# Designing a minibinder against a strand and its neighboring helices

A strand at a protein's surface offers backbone hydrogen bonds, but water can satisfy those too. A binder must replace that water while also fitting the surrounding side chains, which here mix aromatic, aliphatic and polar groups. The target is 2-oxoacid:ferredoxin oxidoreductase subunit gamma from Spirochaetota, possibly one domain of it, and the binder has 72 residues.

Target sequence: MREEIVIGGFGGQGVILAGNLLAWAAMQSGYEVTAMFSYGAEMRGGTANTSVIISSDPVGSPVVLNPTMALLMNDGSIEKYIPQMKPGALCLINSSVCRAAPSGNGLRYIFIPANELASRAGEVKSANIVMLGCLLAAAGVAEIKNMEQAVEIYFKKKKNDLIKFNLAALAAGFSYKL

Starting binder: DEEELKEFLKDIFGEEEGEKKSKMFKMELPSAEIKLPKKIKKKLKPGQTLDIMLEADPKTKKVKITITYKNN

Co-folded model of the target and the binder:
């Protein structure tokens, strides 16, 4: 198994955090992982992006040219990554914040209202965690138990209420069916 | 661990110029969130990027962090 995953969105949508949690959960699930995070001046109000490679074998090249999966949280990321996706790749799109509704292109699409689901779970800022839950349900890139642990460990340093809200957001994404 | 990463980032930006650095860490990945200080983000001008590569090994539980600063 080798999955090459891109996560794109605006700064402040938790793109970097989502990548870190995914990398940790996949490593704890027994996979080799390489993650790339890029910061630039454009990230102030612009598109942020992260790539995570999850593999049963040594990763090798850290470069993601044709992603097998994408978590897309703004229209800019949709425009950037859809043309690059590998045939048959999985595209998860946060329909709460994206106006674009791509179709075809030989890709599989899941549109999830991640902001509404996160809000109902207690914290709208957890939309990135809803997206991760949806990814884990759609693809076997990490065990849900290890992602729950990642959330607990990361948010333990924050306010305790954030742990329960983010675990609920993760479950909402994991249980989302469309 | 986290303090070493912050000091490493400070060295790169406080002294400037395109440099590639790598360090190995024994750390738990969720606690190894790479927090880019607001001061560093504020220093990035158009054409400047900071790339962080994280390589996690499930056997050793070690993480290699590579930081590359580019000034295009």
């Amino acid at each position: 198994m080798r999955e090459e995953i891109v996560i794109g969105g605006f700064g402040g949508q938790g793109v970097i955090l989502a990548g870190n949690l995914l990398a940790w959960a996949a490593m704890q699930s027994g996979y080799e992982v390489t993650a790339m995070f890029s910061y630039g001046a454009e990230m102030r109000g612009g598109t942020a992006n992260t790539s995570v490679i999850i593999s049963s074998d040594p990763v090798g090249s850290p470069v993601v040219l044709n992603p097998t999966m994408a978590l897309l949280m703004n229209d800019g990321s949709i425009e950037k990554y859809i043309p690059q996706m590998k045939p048959g790749a999985l595209c998860l799109i946060n329909s709460s914040v994206c106006r674009a509704a791509p179709s075809g292109n030989g890709l599989r699409y899941i549109f999830i209202p991640a902001n509404e689901l996160a809000s109902r779970a207690g914290e709208v800022k957890s939309a990135n965690i809803v997206m991760l839950g949806c990814l884990l349900a759609a693809a076997g890139v990490a065990e849900i138990k290890n992602m729950e642990q990642a959330v607990e460990i990361y948010f333990k340093k924050k306010k305790n209420d954030l742990i329960k809200f983010n675990l609920a957001a993760l479950a909402a994404g994991f249980s989302y069916k469309l | 661990d986290e303090e070493e990463l912050k000091e490493f980032l400070k060295d790169i930006f406080g002294e400037e110029e395109g440099e590639k650095k790598s360090k190995m860490f024994k750390m738990e990945l969720p606690s190894a969130e790479i927090k880019l200080p607001k001061k560093i983000k504020k220093k990035l001008k158009p054409g400047q990027t900071l790339d962080i590569m994280l390589e996690a090994d499930p056997k050793t539980k070690k993480v290699k962090i590579t930081i590359t600063y580019k000034n295009n």

All structures and binding effects here are computed, not measured. Initially, the binder's second strand pairs with the target strand from V33 to Y39. Each candidate is built on and compared with the best design so far, called the reference.

## L29->A/L50->H/D51->T

What happens when a loop leucine shrinks and the pairing strand changes?

Result: The candidate scores below the reference. Binder L29 originally touches target W24 and M27, while binder L50 and D51 hydrogen-bond to target Y39 and S38. No reliable placement emerges afterward, so the cause is unresolved.

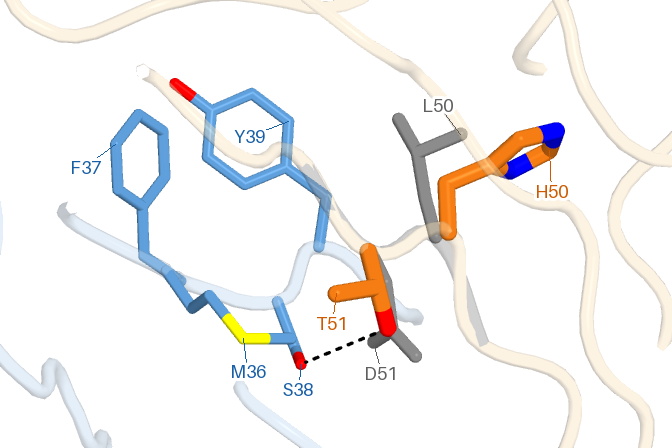
L50->H and D51->T near target S38 and Y39, with old side chains gray, new ones orange and target residues blue. These views use one predicted model apiece and draw its polar contacts as dashes; the text goes by what most predictions agree on, which may be fewer bonds.

## S31->N/E33->S/K39->E

Do polar replacements at largely unengaged positions matter?

Result: The predicted effect is positive, and this becomes the reference. Binder S33 gains contact with target Y154, N31 and E39 have no stable partners, and binder P30 loses target I153. The new contact may help, but no replacement is tested alone.

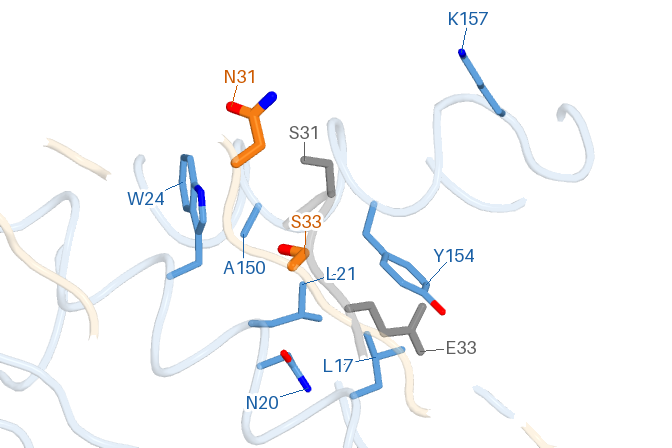
E33->S and S31->N near target N20, W24 and Y154.

## T49->V/L50->K/D51->G

Can the pairing strand take valine, lysine and glycine?

Result: This version scores far below the reference. Binder T49 previously grazes the target strand, with L50 and D51 hydrogen-bonded to it, but the new complex is uncertain. Flexible glycine or the loss of leucine may destabilize the binder's strand.

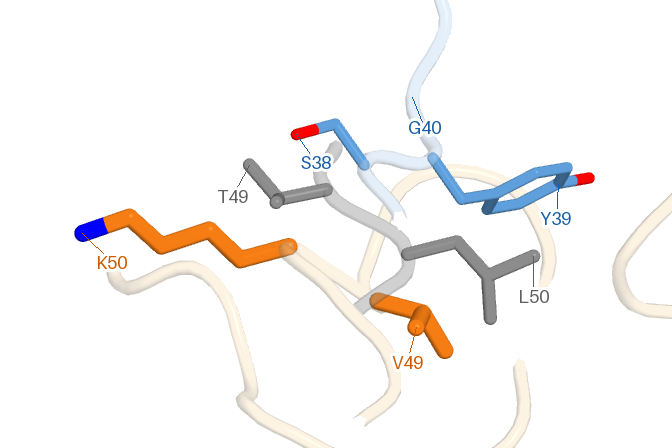
L50->K and T49->V beside target S38, Y39 and G40.

## E2->I/L44->Q/V63->M

What about changes spread across a helix, a loop and a strand?

Result: The predicted effect is strongly negative, with no dependable docking. Of the original binder residues, only L44 makes a substantial contact, against target Y39. Polar glutamine may suit that ring poorly, though the other replacements could contribute.

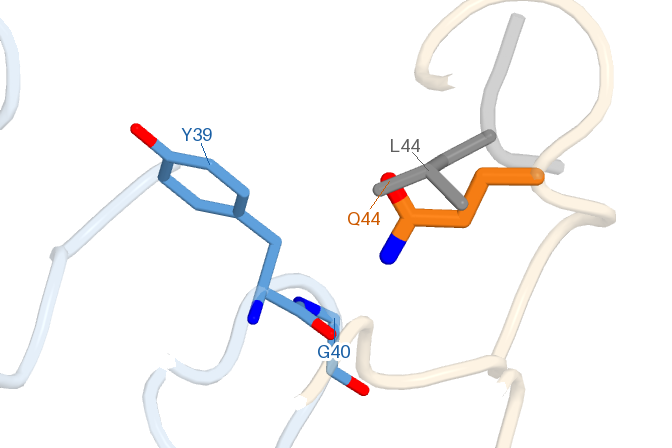
L44->Q overlaid on the earlier pose, near target Y39 and G40.

## L50->M/M53->F/P58->A

Are these nonpolar side chains interchangeable?

Result: The candidate falls far below the reference and cannot be placed reliably. Beforehand, binder M53 lies against target T34, M36 and P62, and binder P58 against target M27, G30, Y31 and E32. Shape and rigidity may matter as well as hydrophobicity.

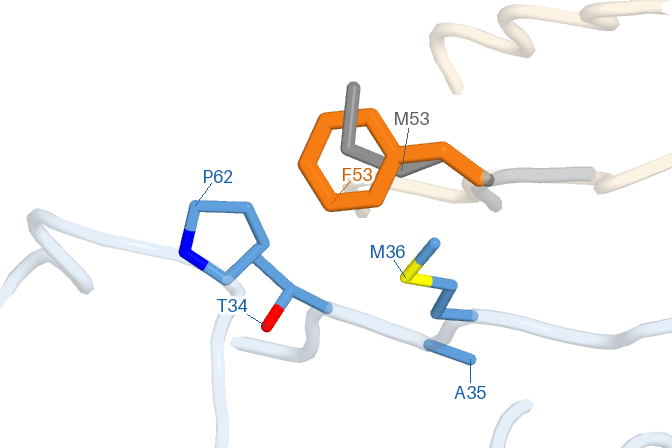
M53->F beside target T34, M36 and P62.

## K35->E/Q48->L/E55->L

How does a charge reversal with two added leucines fare?

Result: A large negative effect is predicted. Binder K35 touches target Y154 near the like-charged K158, while binder Q48 and E55 only skim the surface. Glutamate could relieve repulsion, but no trustworthy arrangement emerges, and the contacts do not explain the loss.

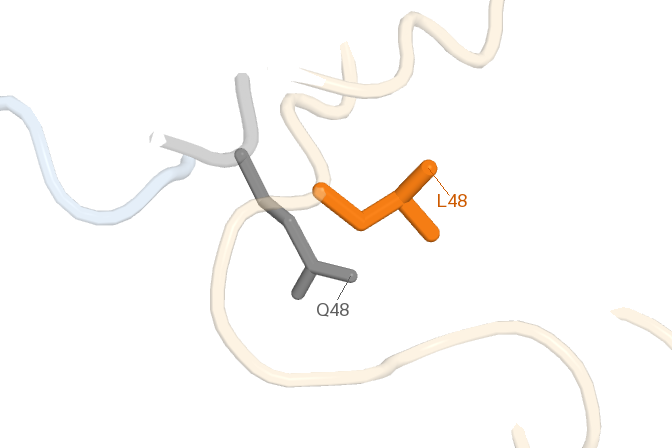
Q48->L, with no target residue close enough to draw.

## D51->Q/E55->D/P58->A

What if two strand acids change along with the loop proline?

Result: It scores far below the reference. The bond from binder D51 to target S38 and the packing of binder P58 give way to an uncertain complex. A second loss involving P58->A suggests, without proving, that the proline matters.

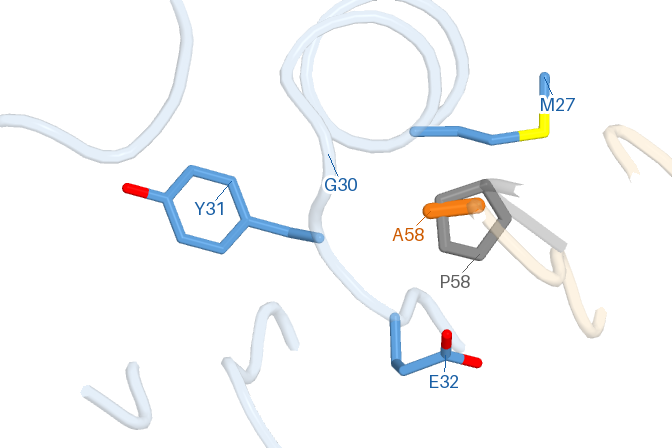
P58->A near target M27, G30, Y31 and E32.

## S33->H/I34->H/I52->L

What do two histidines and an isomer swap bring?

Result: The candidate roughly ties, and the reference stays. Binder H33 hydrogen-bonds to target N20, and binder H34 takes over the contact with target Y154. Binder L52 preserves isoleucine's backbone bond and packing with target F37, but binder L54 loses that ring. Gains and losses may cancel.

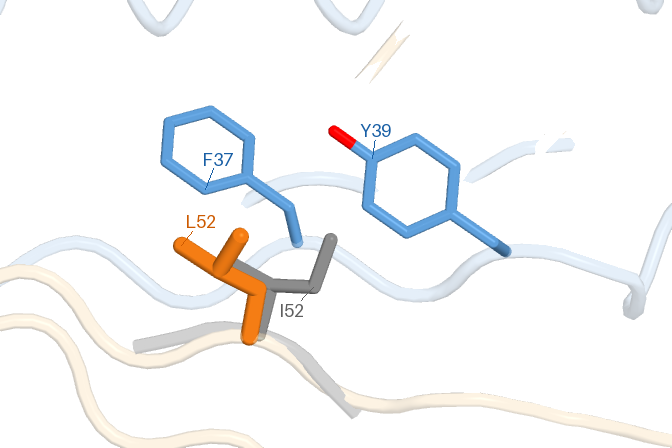
I52->L beside target F37 and Y39.

## A32->L/L36->H/L44->K

Can two loop leucines turn polar while an alanine grows?

Result: The predicted effect is sharply negative, and the binding geometry is unclear. In the reference, binder A32 and L36 are scarcely engaged, whereas L44 rests on target Y39. Lysine, like glutamine, may be too polar there.

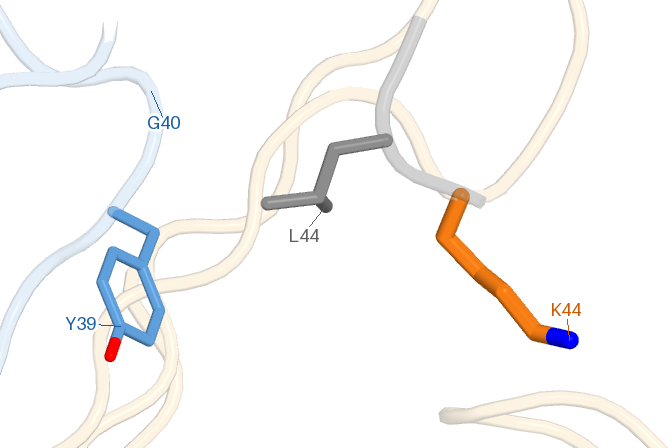
L44->K overlaid on the earlier pose, near target Y39 and G40.

## K20->V/K21->F/E28->W

What happens when three charged helix residues become hydrophobic?

Result: This candidate scores above the reference and replaces it. None of the old side chains holds a steady contact. Now binder V20 meets target I16 and L17, and binder F21 meets target I16 and F37. Binder W28 lies against target A23, W24 and M27 and hydrogen-bonds to N20.

The pose shifts, bringing binder F13 onto target Y39 and binder K23 onto target Y154, near the like-charged K158. Binder L54 loses target F37. Burying more nonpolar surface plausibly explains the gain, with the credit shared among the replacements.

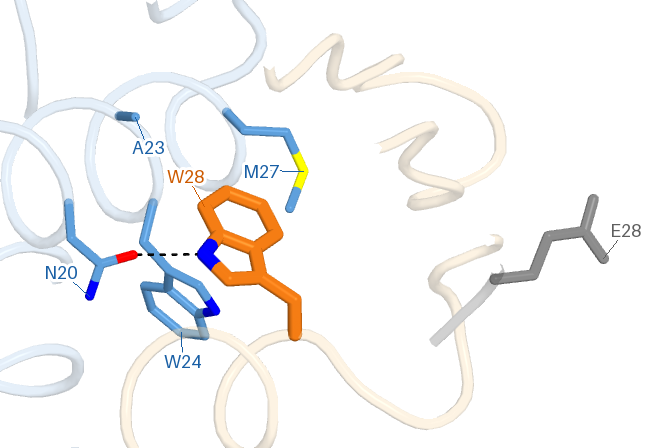
E28->W near target N20, A23, W24 and M27, with the old binder overlaid on the new pose.

## M27->F/W28->K/L50->R

Is there room for a phenylalanine and two positive charges?

Result: The design scores far below the reference, with no convincing placement. Binder M27 previously contacts target W24, A150, I153 and Y154, alongside binder W28. Lysine probably cannot replace tryptophan's broad face, though the other changes may also hurt.

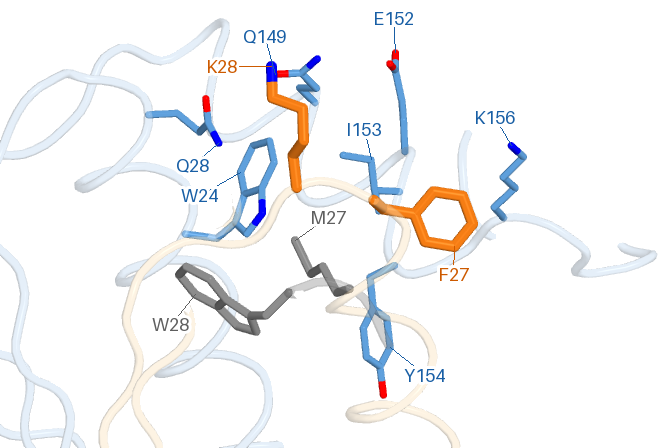
M27->F and W28->K overlaid on the earlier pose, near target W24, I153 and Y154.

## E17->D/L44->F/T49->V

How do a shorter acid, an aromatic loop residue and a strand valine compare?

Result: The predicted effect is about neutral, so the reference stands. Binder F44 keeps target G40 and A41 but loses Y39, and binder V49 makes lighter contact than threonine. Possibly compensating, binder D17 settles against target I16, and the backbone of binder G47 bonds to target E42.

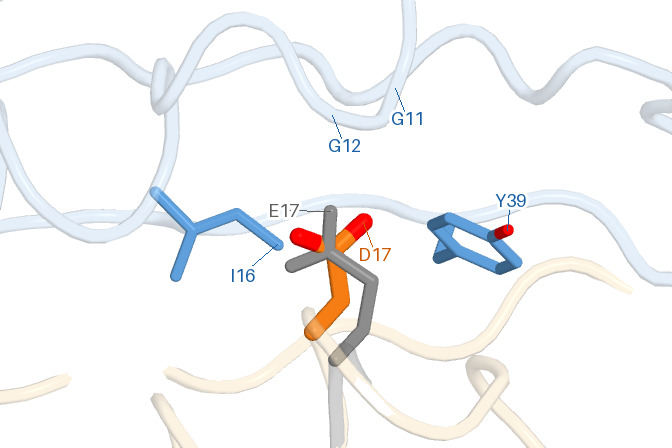
E17->D near target G11, G12, I16 and Y39.

## V20->M/M53->Y/A56->F

What does extra bulk do at existing contacts?

Result: It scores below the reference. Binder position 20 loses target L17, position 53 loses target T34, and F56 merely keeps alanine's contacts. Binder F21 also leaves target F37. Although binder M24 and M27 gain contacts, the larger residues may fit less well overall.

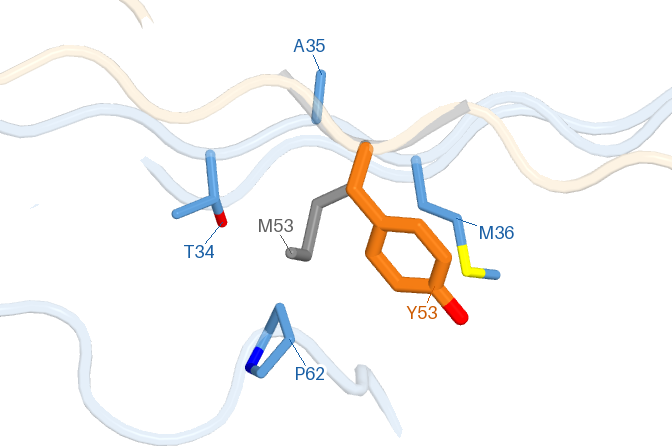
M53->Y beside target T34, M36 and P62.

## W28->K/L50->K/M53->E

Can charged residues stand in for three hydrophobic ones?

Result: The predicted effect is heavily negative. The binder adopts a different pose in which none of these positions holds the target, giving up both helix and strand contacts. The cost of burying charge is a likely reason.

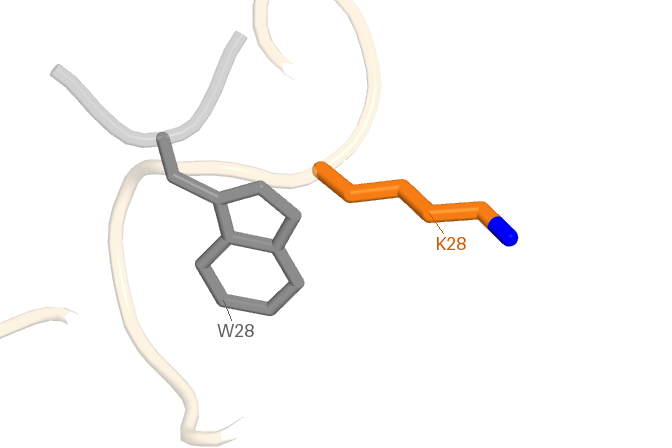
W28->K with the old binder overlaid on the new pose and no target residue close enough to draw.

## Q48->V/D51->V/L54->Y

How does the pairing strand respond to two valines and a tyrosine?

Result: The candidate scores about level and is not kept. Binder V48 gains a backbone bond to target A41. Binder Y54 retains its backbone pairing and adds packing and a hydrogen bond to target N20. However, binder V51 cannot keep aspartate's bond to target S38, and binder V20 and F21 lose contacts, perhaps offsetting the gains.

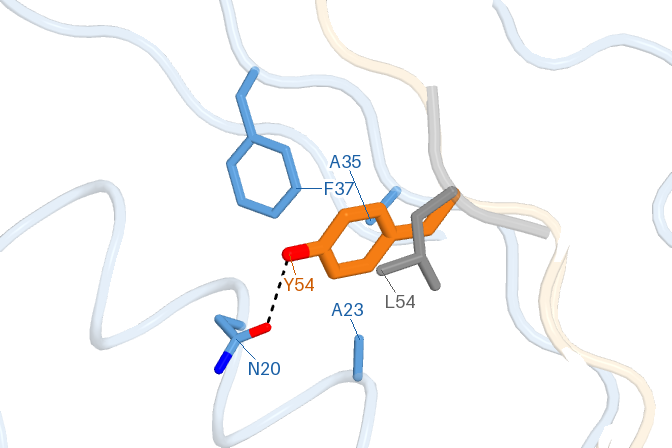
L54->Y near target N20, A23, A35 and F37.

## Q48->L/P58->N/K61->Y

What if the proline becomes asparagine, with two strand changes?

Result: The predicted effect is negative. Binder N58 hydrogen-bonds to target M27 and E32 but retains proline's packing only at G30. Binder Y61 loses lysine's bond to target Q28, binder L48 stays peripheral, and binder L44 leaves target G40 and A41. The new bonds apparently do not repay these losses.

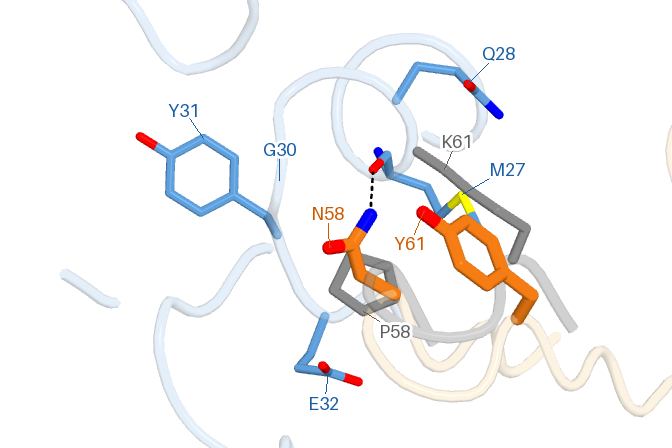
P58->N and K61->Y near target M27, Q28, G30 and E32.

## The final design: K20->V/K21->F/E28->W/S31->N/E33->S/K39->E

The best design combines the two retained sets of replacements. It scores far above the start, with moderate confidence in its predicted interface.

Final binder: DEEELKEFLKDIFGEEEGEVFSKMFKMWLPNASIKLPKEIKKKLKPGQTLDIMLEADPKTKKVKITITYKNN

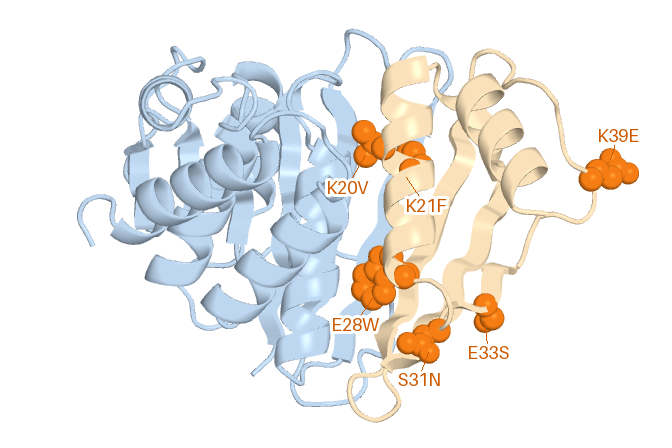
The final complex, with the target pale blue, the binder pale orange and side chains that differ from the start as orange spheres.

## What this target wants

The predictions favor strand pairing backed by a hydrophobic helix face. Binder L50, I52, L54 and A56 make backbone bonds to target Y39, F37, A35 and V33. On the binder helix, aliphatic V20, M24 and M27 and aromatic F21 and W28 cover the target surface around I16, W24, F37 and Y154, with tryptophan also bonding to target N20.

Because replacements come in groups, individual preferences are inferences. The predictions favor a binder with leucine or phenylalanine at 44, flexible methionine at 53 and proline at 58. Every candidate replacing L50 scores lower, which its backbone contact alone does not explain. Valine at 51, leucine at 52 and tyrosine at 54 appear tolerated.

The predictions favor avoiding charge at binder positions 28, 44, 50 and 53, aromatic bulk at 53, and loss of the proline at 58.